Researcher: The target is SufE, an iron-sulfur cluster assembly protein from the Terrabacteria group, with this sequence: MDLKTLYREVIMDHYKYPKHKGLLNDETYLTVQLNNPTCGDDLIVQLLVENGVIKDLRQQGKGCSICCASASVAASTLIGLTIDKALETILEFYEMIKGEPFDQQLMDGDVLAFQSVHQFPARIKCATLAWKAYEKGLLPLKGDTHHG

The starting binder is an antibody Fv: VH: DVQLQESGPSLVKPSQTLSLTCSVTGDIDDDSKWSWIRKFPGNRLEYMGYVYKYGYARYNPSLKSRISITRDTSKNQYYLDLNSVTTEDTATYYCANNGDEYWGQGTLVTVSA VL: DIVLTQSPATLSVTPGNSVSLSCRASQSVENYLHWYQQKSHESPRLLIKFADTRASGIPSRFSGSGSGTDFTLSINSVETEDFGMYFCQQRSALSTTFGGGTKLEIK

Modelled complex:
Amino acid sequence: MDLKTLYREVIMDHYKYPKHKGLLNDETYLTVQLNNPTCGDDLIVQLLVENGVIKDLRQQGKGCSICCASASVAASTLIGLTIDKALETILEFYEMIKGEPFDQQLMDGDVLAFQSVHQFPARIKCATLAWKAYEKGLLPLKGDTHHG
Amino acid sequence: DVQLQESGPSLVKPSQTLSLTCSVTGDIDDDSKWSWIRKFPGNRLEYMGYVYKYGYARYNPSLKSRISITRDTSKNQYYLDLNSVTTEDTATYYCANNGDEYWGQGTLVTVSA
Amino acid sequence: DIVLTQSPATLSVTPGNSVSLSCRASQSVENYLHWYQQKSHESPRLLIKFADTRASGIPSRFSGSGSGTDFTLSINSVETEDFGMYFCQQRSALSTTFGGGTKLEIK
Repeated sequence: MDLKTLYREVIMDHYKYPKHKGLLNDETYLTVQLNNPTCGDDLIVQLLVENGVIKDLRQQGKGCSICCASASVAASTLIGLTIDKALETILEFYEMIKGEPFDQQLMDGDVLAFQSVHQFPARIKCATLAWKAYEKGLLPLKGDTHHG
Repeated sequence: DVQLQESGPSLVKPSQTLSLTCSVTGDIDDDSKWSWIRKFPGNRLEYMGYVYKYGYARYNPSLKSRISITRDTSKNQYYLDLNSVTTEDTATYYCANNGDEYWGQGTLVTVSA
Repeated sequence: DIVLTQSPATLSVTPGNSVSLSCRASQSVENYLHWYQQKSHESPRLLIKFADTRASGIPSRFSGSGSGTDFTLSINSVETEDFGMYFCQQRSALSTTFGGGTKLEIK
């Protein structure tokens, strides 16, 4: 069994059995909605962050198999991280999706199933939608260390 | 389309810090990273490093103790600082963007006493 | 670091003929190999990305092939504006590196 076949199965498993799917009726969560007009993807995410650590992530939406699988993987990957580590991980995911070099300490496990997406430029926005939604939710909570 | 322009001194003395600016205009992708590459006499190219969103940066290990790449998003400017230069740092310096698809014109920096 | 070895160092060609330029990697870079052209007094220009995909605006006479460790840039029917330096670059490892270049010159 080659690696490409294994990665397609990882994507299909997350598409069929998504993790952290379903929104909670809990106003302590921050809610972010994004869509991808090109593919018709529409996604809502929720974030619970306490003391600078991601305690829980939820996701719910419609879209292609890559969008839905990526939403499941994003939630599973980012829960438990600090805000800064989560943002760093999100940016590394974008590099991997673009076919750029990436840090394998940050990109391991199921996220690696998405590394071939760079071969299909039309799918890049599908694969990144959930990660962009979480990024948007996390950015206002980041400290003041930014500036180049 | 994106346009990049390097600026800074053309002559720097040994042991000083080389500081260059990359000014960017055009359609800037929010997810872009901004690279510095240099070309030595003899046509050898060296990737120096990059900066992207939120100030995250990555550097060539051979330069790691001497290099800083930073950004000012309000000005669309990106900066290279290379400390403790020697004559071996004489090169044409380029900034580049988007997987090195867009390059500036380059600026020659000579390190000489 | 991954070393990229380009050959030949210099290639002389009469316009209208076709050429092939070689790039070999010291370890597999899969398809994360890119080609650049640099003419005198100009900045490098991306020609081929991911071993075989032409960048935007690149004429069809340029093509790339290969994977793993052995890569080829082909130029069919070389034109006078094609003379200059050609570099390969790997973007597989975090320590991104370039080859030493091949000079394409008029015979």

How does it sit?

Modeller: All structures and outcomes here are predictions, untested by experiment. Numbering is sequential along each chain, with HC and LC marking the antibody's heavy and light chains. HC CDR-H2 lies against the target's helical surface around Leu91 and Glu135, while CDR-H1 reaches Tyr94, Glu95, Lys98 and Lys132. The LC covers the target's loop from Gly99 to Asp103, along with His118.

Researcher: What does LC F50Y do?

Modeller: It ranks far lower than the starting design, which remains our template, the best so far. LC Phe50, in CDR-L2, rests against the target's Gly99 and His118. With tyrosine, the complex cannot be placed reliably. The added hydroxyl may fit poorly there, but no new contacts are available to confirm that.

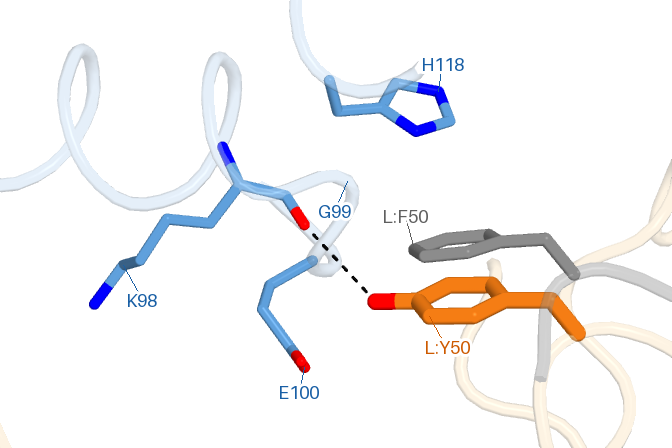
LC F50Y near target Lys98, Gly99, Glu100 and His118, with the old side chain gray, the new one orange and target residues blue. The close-ups each come from a single predicted structure, whose polar contacts are dashed; a bond that most other predictions lack is treated as absent in the text.

Researcher: And HC Y52F, in CDR-H2?

Modeller: This design ranks higher and becomes the template. Both rings lie against the target's Leu91, so the contacts don't explain the gain. Plausibly, a plain phenyl ring suits that hydrophobic neighbor better than one carrying a hydroxyl with no partner on the target.

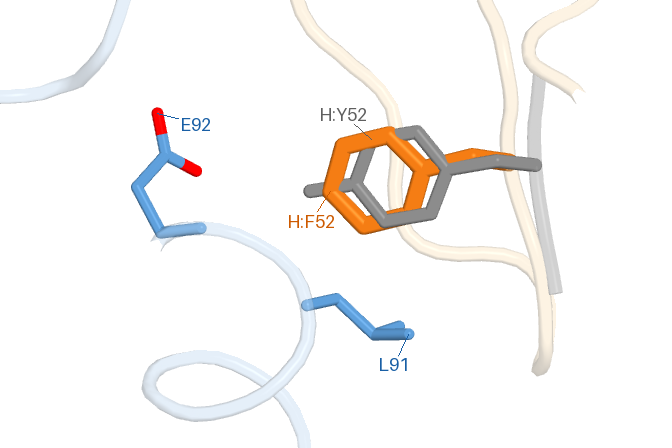
HC Y52F beside target Leu91 and Glu92.

Researcher: How does HC Y54V fare in the same loop?

Modeller: It ranks lower than the template. HC Tyr54 covers the target's Leu87, Leu91, Glu135 and Leu139, and hydrogen-bonds to Glu135. Valine only grazes Leu91, Leu139 and Lys142. Next door, HC Lys53 loses its contact with Leu91 and its salt bridge to Glu135, although HC Arg58 gains contact with Asp103. Valine seems too short to fill the site and cannot replace the hydrogen bond.

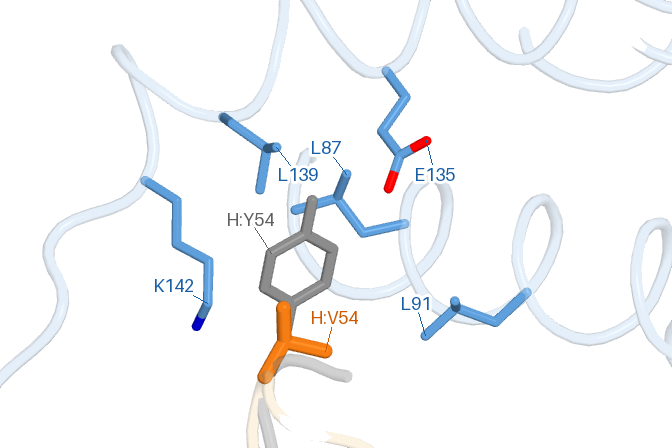
HC Y54V with target Leu87, Leu91, Glu135, Leu139 and Lys142.

Researcher: What about LC F50L?

Modeller: The design ranks far lower. Phenylalanine's contacts with the target's Gly99 and His118 disappear, and leucine finds no consistent partner. HC Lys33 also stops packing against Glu95. Glycine leaves backbone exposed for a flat ring to lie on, so shape probably matters here as well as hydrophobicity.

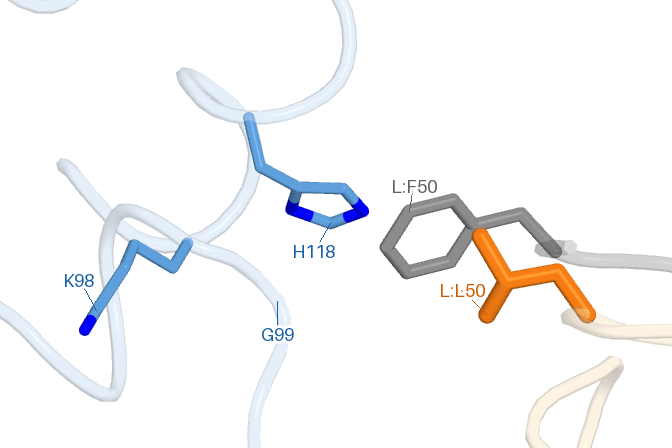
LC F50L near target Lys98, Gly99 and His118.

Researcher: What happens with HC K53F?

Modeller: That one ranks far below the template. HC Lys53 lays its carbon chain against the target's Leu91 and pairs its charged tip with Glu135. The phenylalanine design has no dependable binding arrangement. A ring could suit the leucine but offers the glutamate no countercharge, which may be the problem.

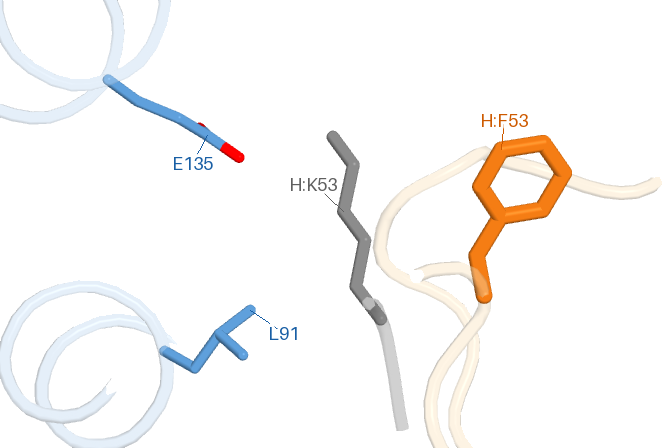
HC K53F beside target Leu91 and Glu135.

Researcher: And LC F50Y on the template that carries HC Phe52?

Modeller: Again it ranks far lower. This time tyrosine hydrogen-bonds to the backbone of the target's Lys98, but gives up the packing against Gly99 and His118. HC Asp31 also loses its salt bridge to Lys132, and HC Tyr54 its contact with Leu87. The new hydrogen bond apparently cannot make up for those losses.

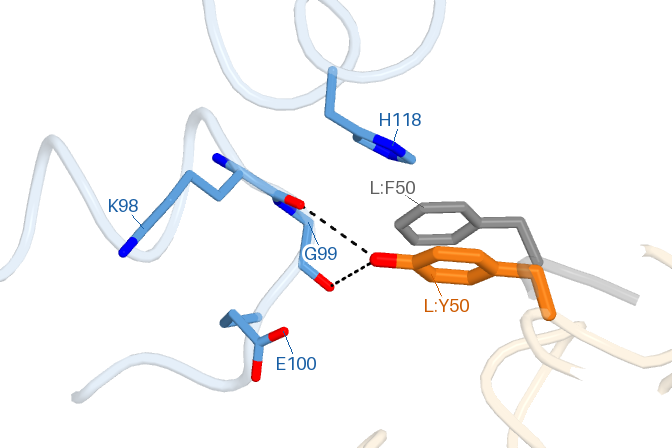
LC F50Y with target Lys98, Gly99, Glu100 and His118.

Researcher: Back in CDR-H2, where does HC R58Y land?

Modeller: Far lower than the template. HC Arg58 forms salt bridges with the target's Glu88 and Glu92, whereas tyrosine makes no lasting contact. The hydrogen bond between HC Asp31 and Lys98 goes too. This acidic side of the helix likely prefers a long, positive side chain to a neutral ring.

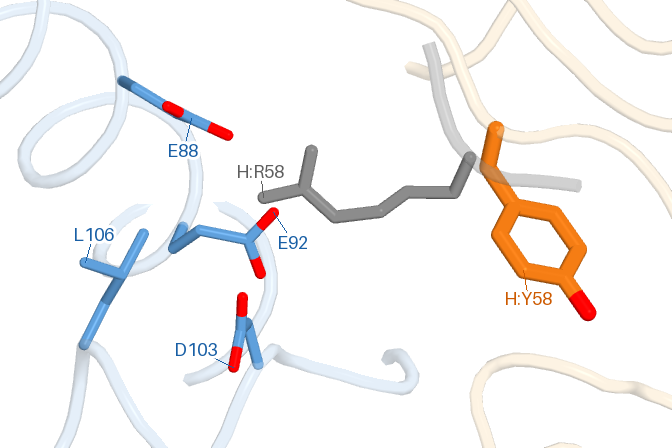
HC R58Y near target Glu88, Glu92, Asp103 and Leu106.

Researcher: What comes of LC L94F, in CDR-L3?

Modeller: It also ranks far lower. LC Leu94 nestles against the target's Pro101, Phe102 and Asp103. Phenylalanine merely brushes them, and HC Tyr54 loses contact with Leu87. Despite being larger, the rigid ring packs less well, suggesting a poor match to the shape of this loop.

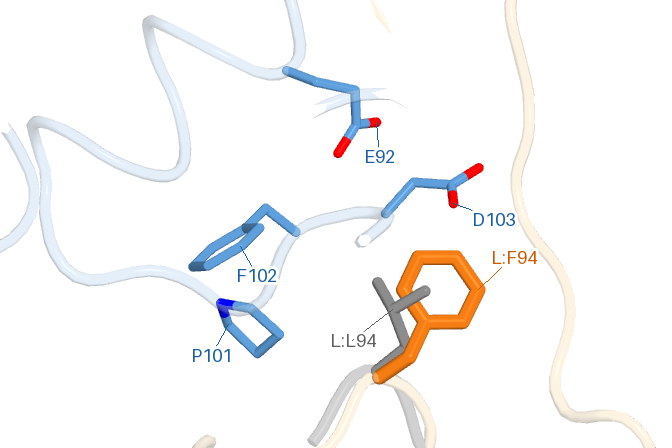
LC L94F with target Glu92, Pro101, Phe102 and Asp103.

Researcher: How about HC Y56I?

Modeller: The mutation leaves the design ranking lower. HC Tyr56, in CDR-H2, lies across the target's Leu87, Glu88 and Leu91 and hydrogen-bonds to the backbone of Asp84. Isoleucine keeps only the Glu88 contact. The likely cost is that it surrenders packing and a polar bond while adding nothing in return.

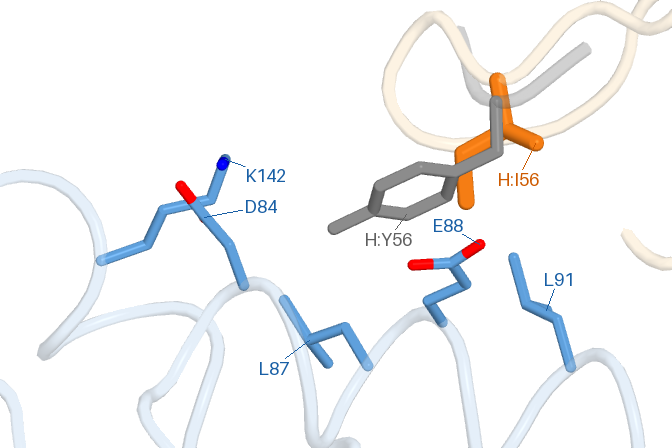
HC Y56I with target Asp84, Leu87, Glu88, Leu91 and Lys142.

Researcher: What is the result for LC R91D?

Modeller: This design ranks far lower. LC Arg91, in CDR-L3, forms a salt bridge with the target's Glu100 and leans on Pro101. With aspartate, the prediction settles on no trustworthy pose. A short, negative side chain would lose that reach and could repel Glu100.

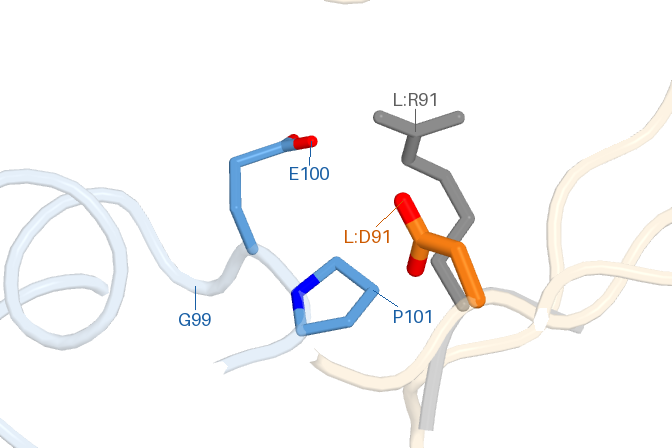
LC R91D laid onto the earlier design's pose, near target Gly99, Glu100 and Pro101.

Researcher: And HC Y54F?

Modeller: It ranks lower. Phenylalanine keeps tyrosine's packing against the target's Leu87, Leu91, Glu135 and Leu139, but cannot hydrogen-bond to Glu135. Nearby, HC Tyr56 loses its hydrogen bond to Asp84 and its contact with Leu87, while HC Arg58 loses its salt bridge to Glu88. Unlike the hydroxyl at HC position 52, this one has a target partner and may help position the whole loop.

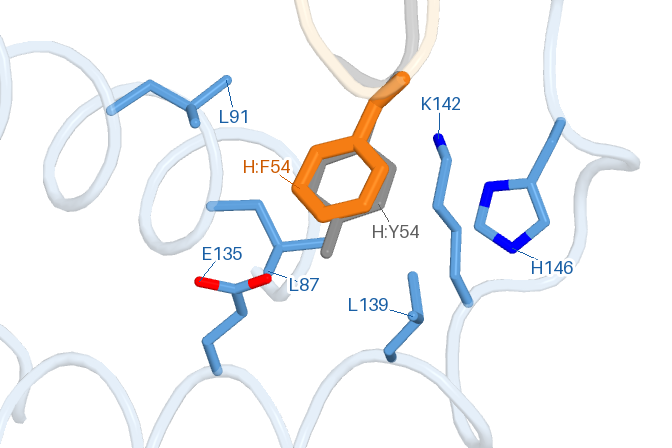
HC Y54F with target Leu87, Leu91, Glu135, Leu139, Lys142 and His146.

Researcher: Where does LC L94I come out?

Modeller: It ranks about level with the template, so leucine stays. Isoleucine meets the same target residues, Pro101, Phe102 and Asp103. The site appears to accept either branched aliphatic side chain of this size.

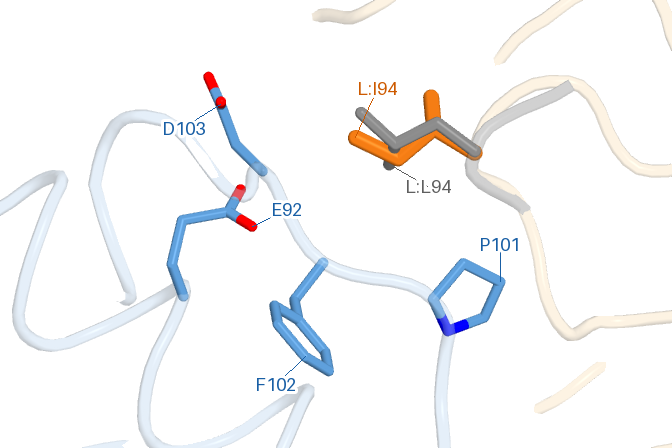
LC L94I beside target Glu92, Pro101, Phe102 and Asp103.

Researcher: What does HC D31I do in CDR-H1?

Modeller: It ranks below the template. HC Asp31 touches the target's Tyr94, makes a backbone hydrogen bond with Lys98 and forms a salt bridge with Lys132, though it sits near the like-charged Glu135. Isoleucine holds no stable contact. Losing those interactions seems to outweigh any relief from repulsion.

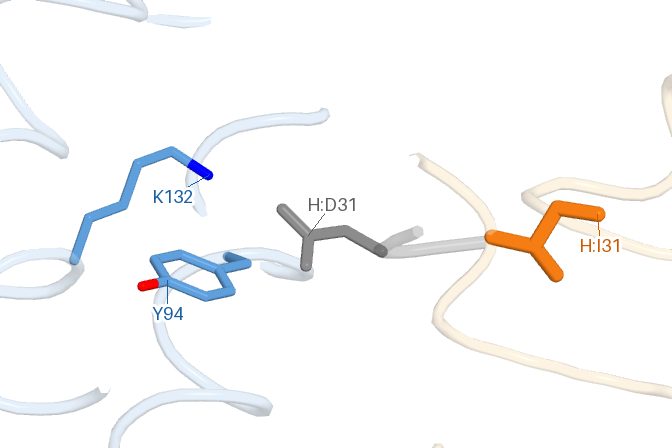
HC D31I near target Tyr94 and Lys132.

Researcher: And LC A93M, in CDR-L3?

Modeller: The design ranks far lower. LC Ala93 just skims the target's Pro101. Methionine extends to Phe102 and Gln104 as well, but all its contacts remain slight. They don't explain so large a drop, though the extra bulk may be hard to accommodate.

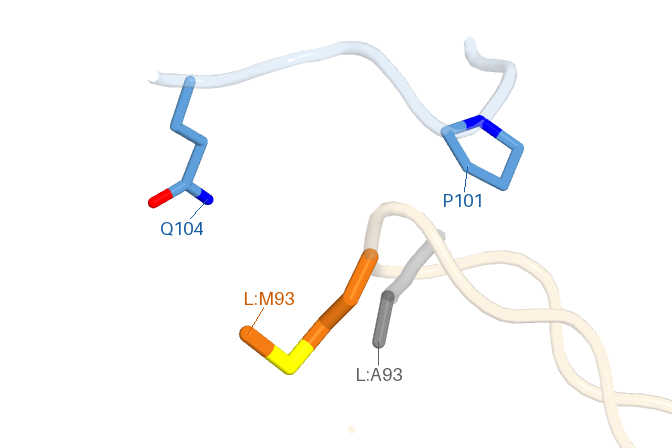
LC A93M near target Pro101 and Gln104.

Researcher: How does HC Y56R fare?

Modeller: It ranks higher and becomes the template. Arginine gives up tyrosine's hydrogen bond to the target's Asp84 and its packing against Leu87 and Leu91. It keeps the Glu88 contact and forms salt bridges with Glu92 and Asp103. Elsewhere, HC Ser32 gains a hydrogen bond to Lys98 as HC Asp31 loses its own, and HC Arg58 loses its salt bridge to Glu88. Isoleucine shed the same tyrosine contacts and ranked lower, so the new charge pairing is the probable advantage.

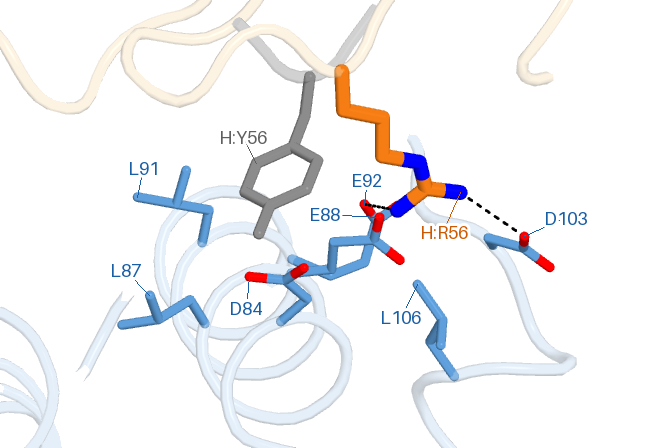
HC Y56R with target Asp84, Leu87, Glu88, Leu91, Glu92, Asp103 and Leu106.

Researcher: Which design is best overall?

Modeller: The one carrying HC Y52F and HC Y56R. It ranks far higher than the start, and its interface is predicted with confidence. Its sequence is: VH: DVQLQESGPSLVKPSQTLSLTCSVTGDIDDDSKWSWIRKFPGNRLEYMGYVFKYGRARYNPSLKSRISITRDTSKNQYYLDLNSVTTEDTATYYCANNGDEYWGQGTLVTVSA VL: DIVLTQSPATLSVTPGNSVSLSCRASQSVENYLHWYQQKSHESPRLLIKFADTRASGIPSRFSGSGSGTDFTLSINSVETEDFGMYFCQQRSALSTTFGGGTKLEIK

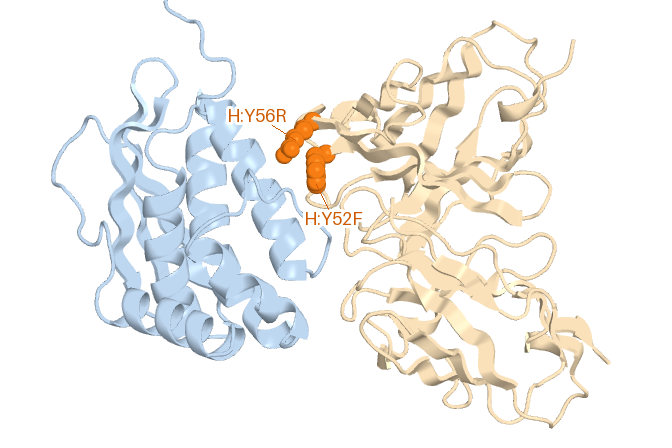
The final complex, with the target pale blue, the binder pale orange and side chains that differ from the start as orange spheres.

Researcher: So what does this target want from a binder?

Modeller: The predictions favor a hydrophobic center with matched charges around it. Against the target's Leu91, they favor phenylalanine at HC 52 and tyrosine at HC 54, whose hydroxyl reaches Glu135. The acidic surroundings suit long, positive side chains: HC Lys53 for Glu135, HC Arg56 for Glu92 and Asp103, and LC Arg91 for Glu100. HC Lys33 pairs with Glu95 and Glu100, and HC Asp29 with Lys98, though neither binder position is varied here. HC Asp31 supplies the negative partner for Lys132. Arginine is also preferred to tyrosine at HC 58, but that comparison predates HC Arg56.

On the LC, the predictions favor a plain phenyl ring at position 50 against the target's Gly99 and His118, leucine or isoleucine at 94 against the Pro101 loop, and a small alanine at 93. They argue against neutralizing or reversing paired charges, removing the ring or hydroxyl of HC Tyr54, replacing LC Phe50 with tyrosine or leucine, and adding bulk at LC 93 or 94.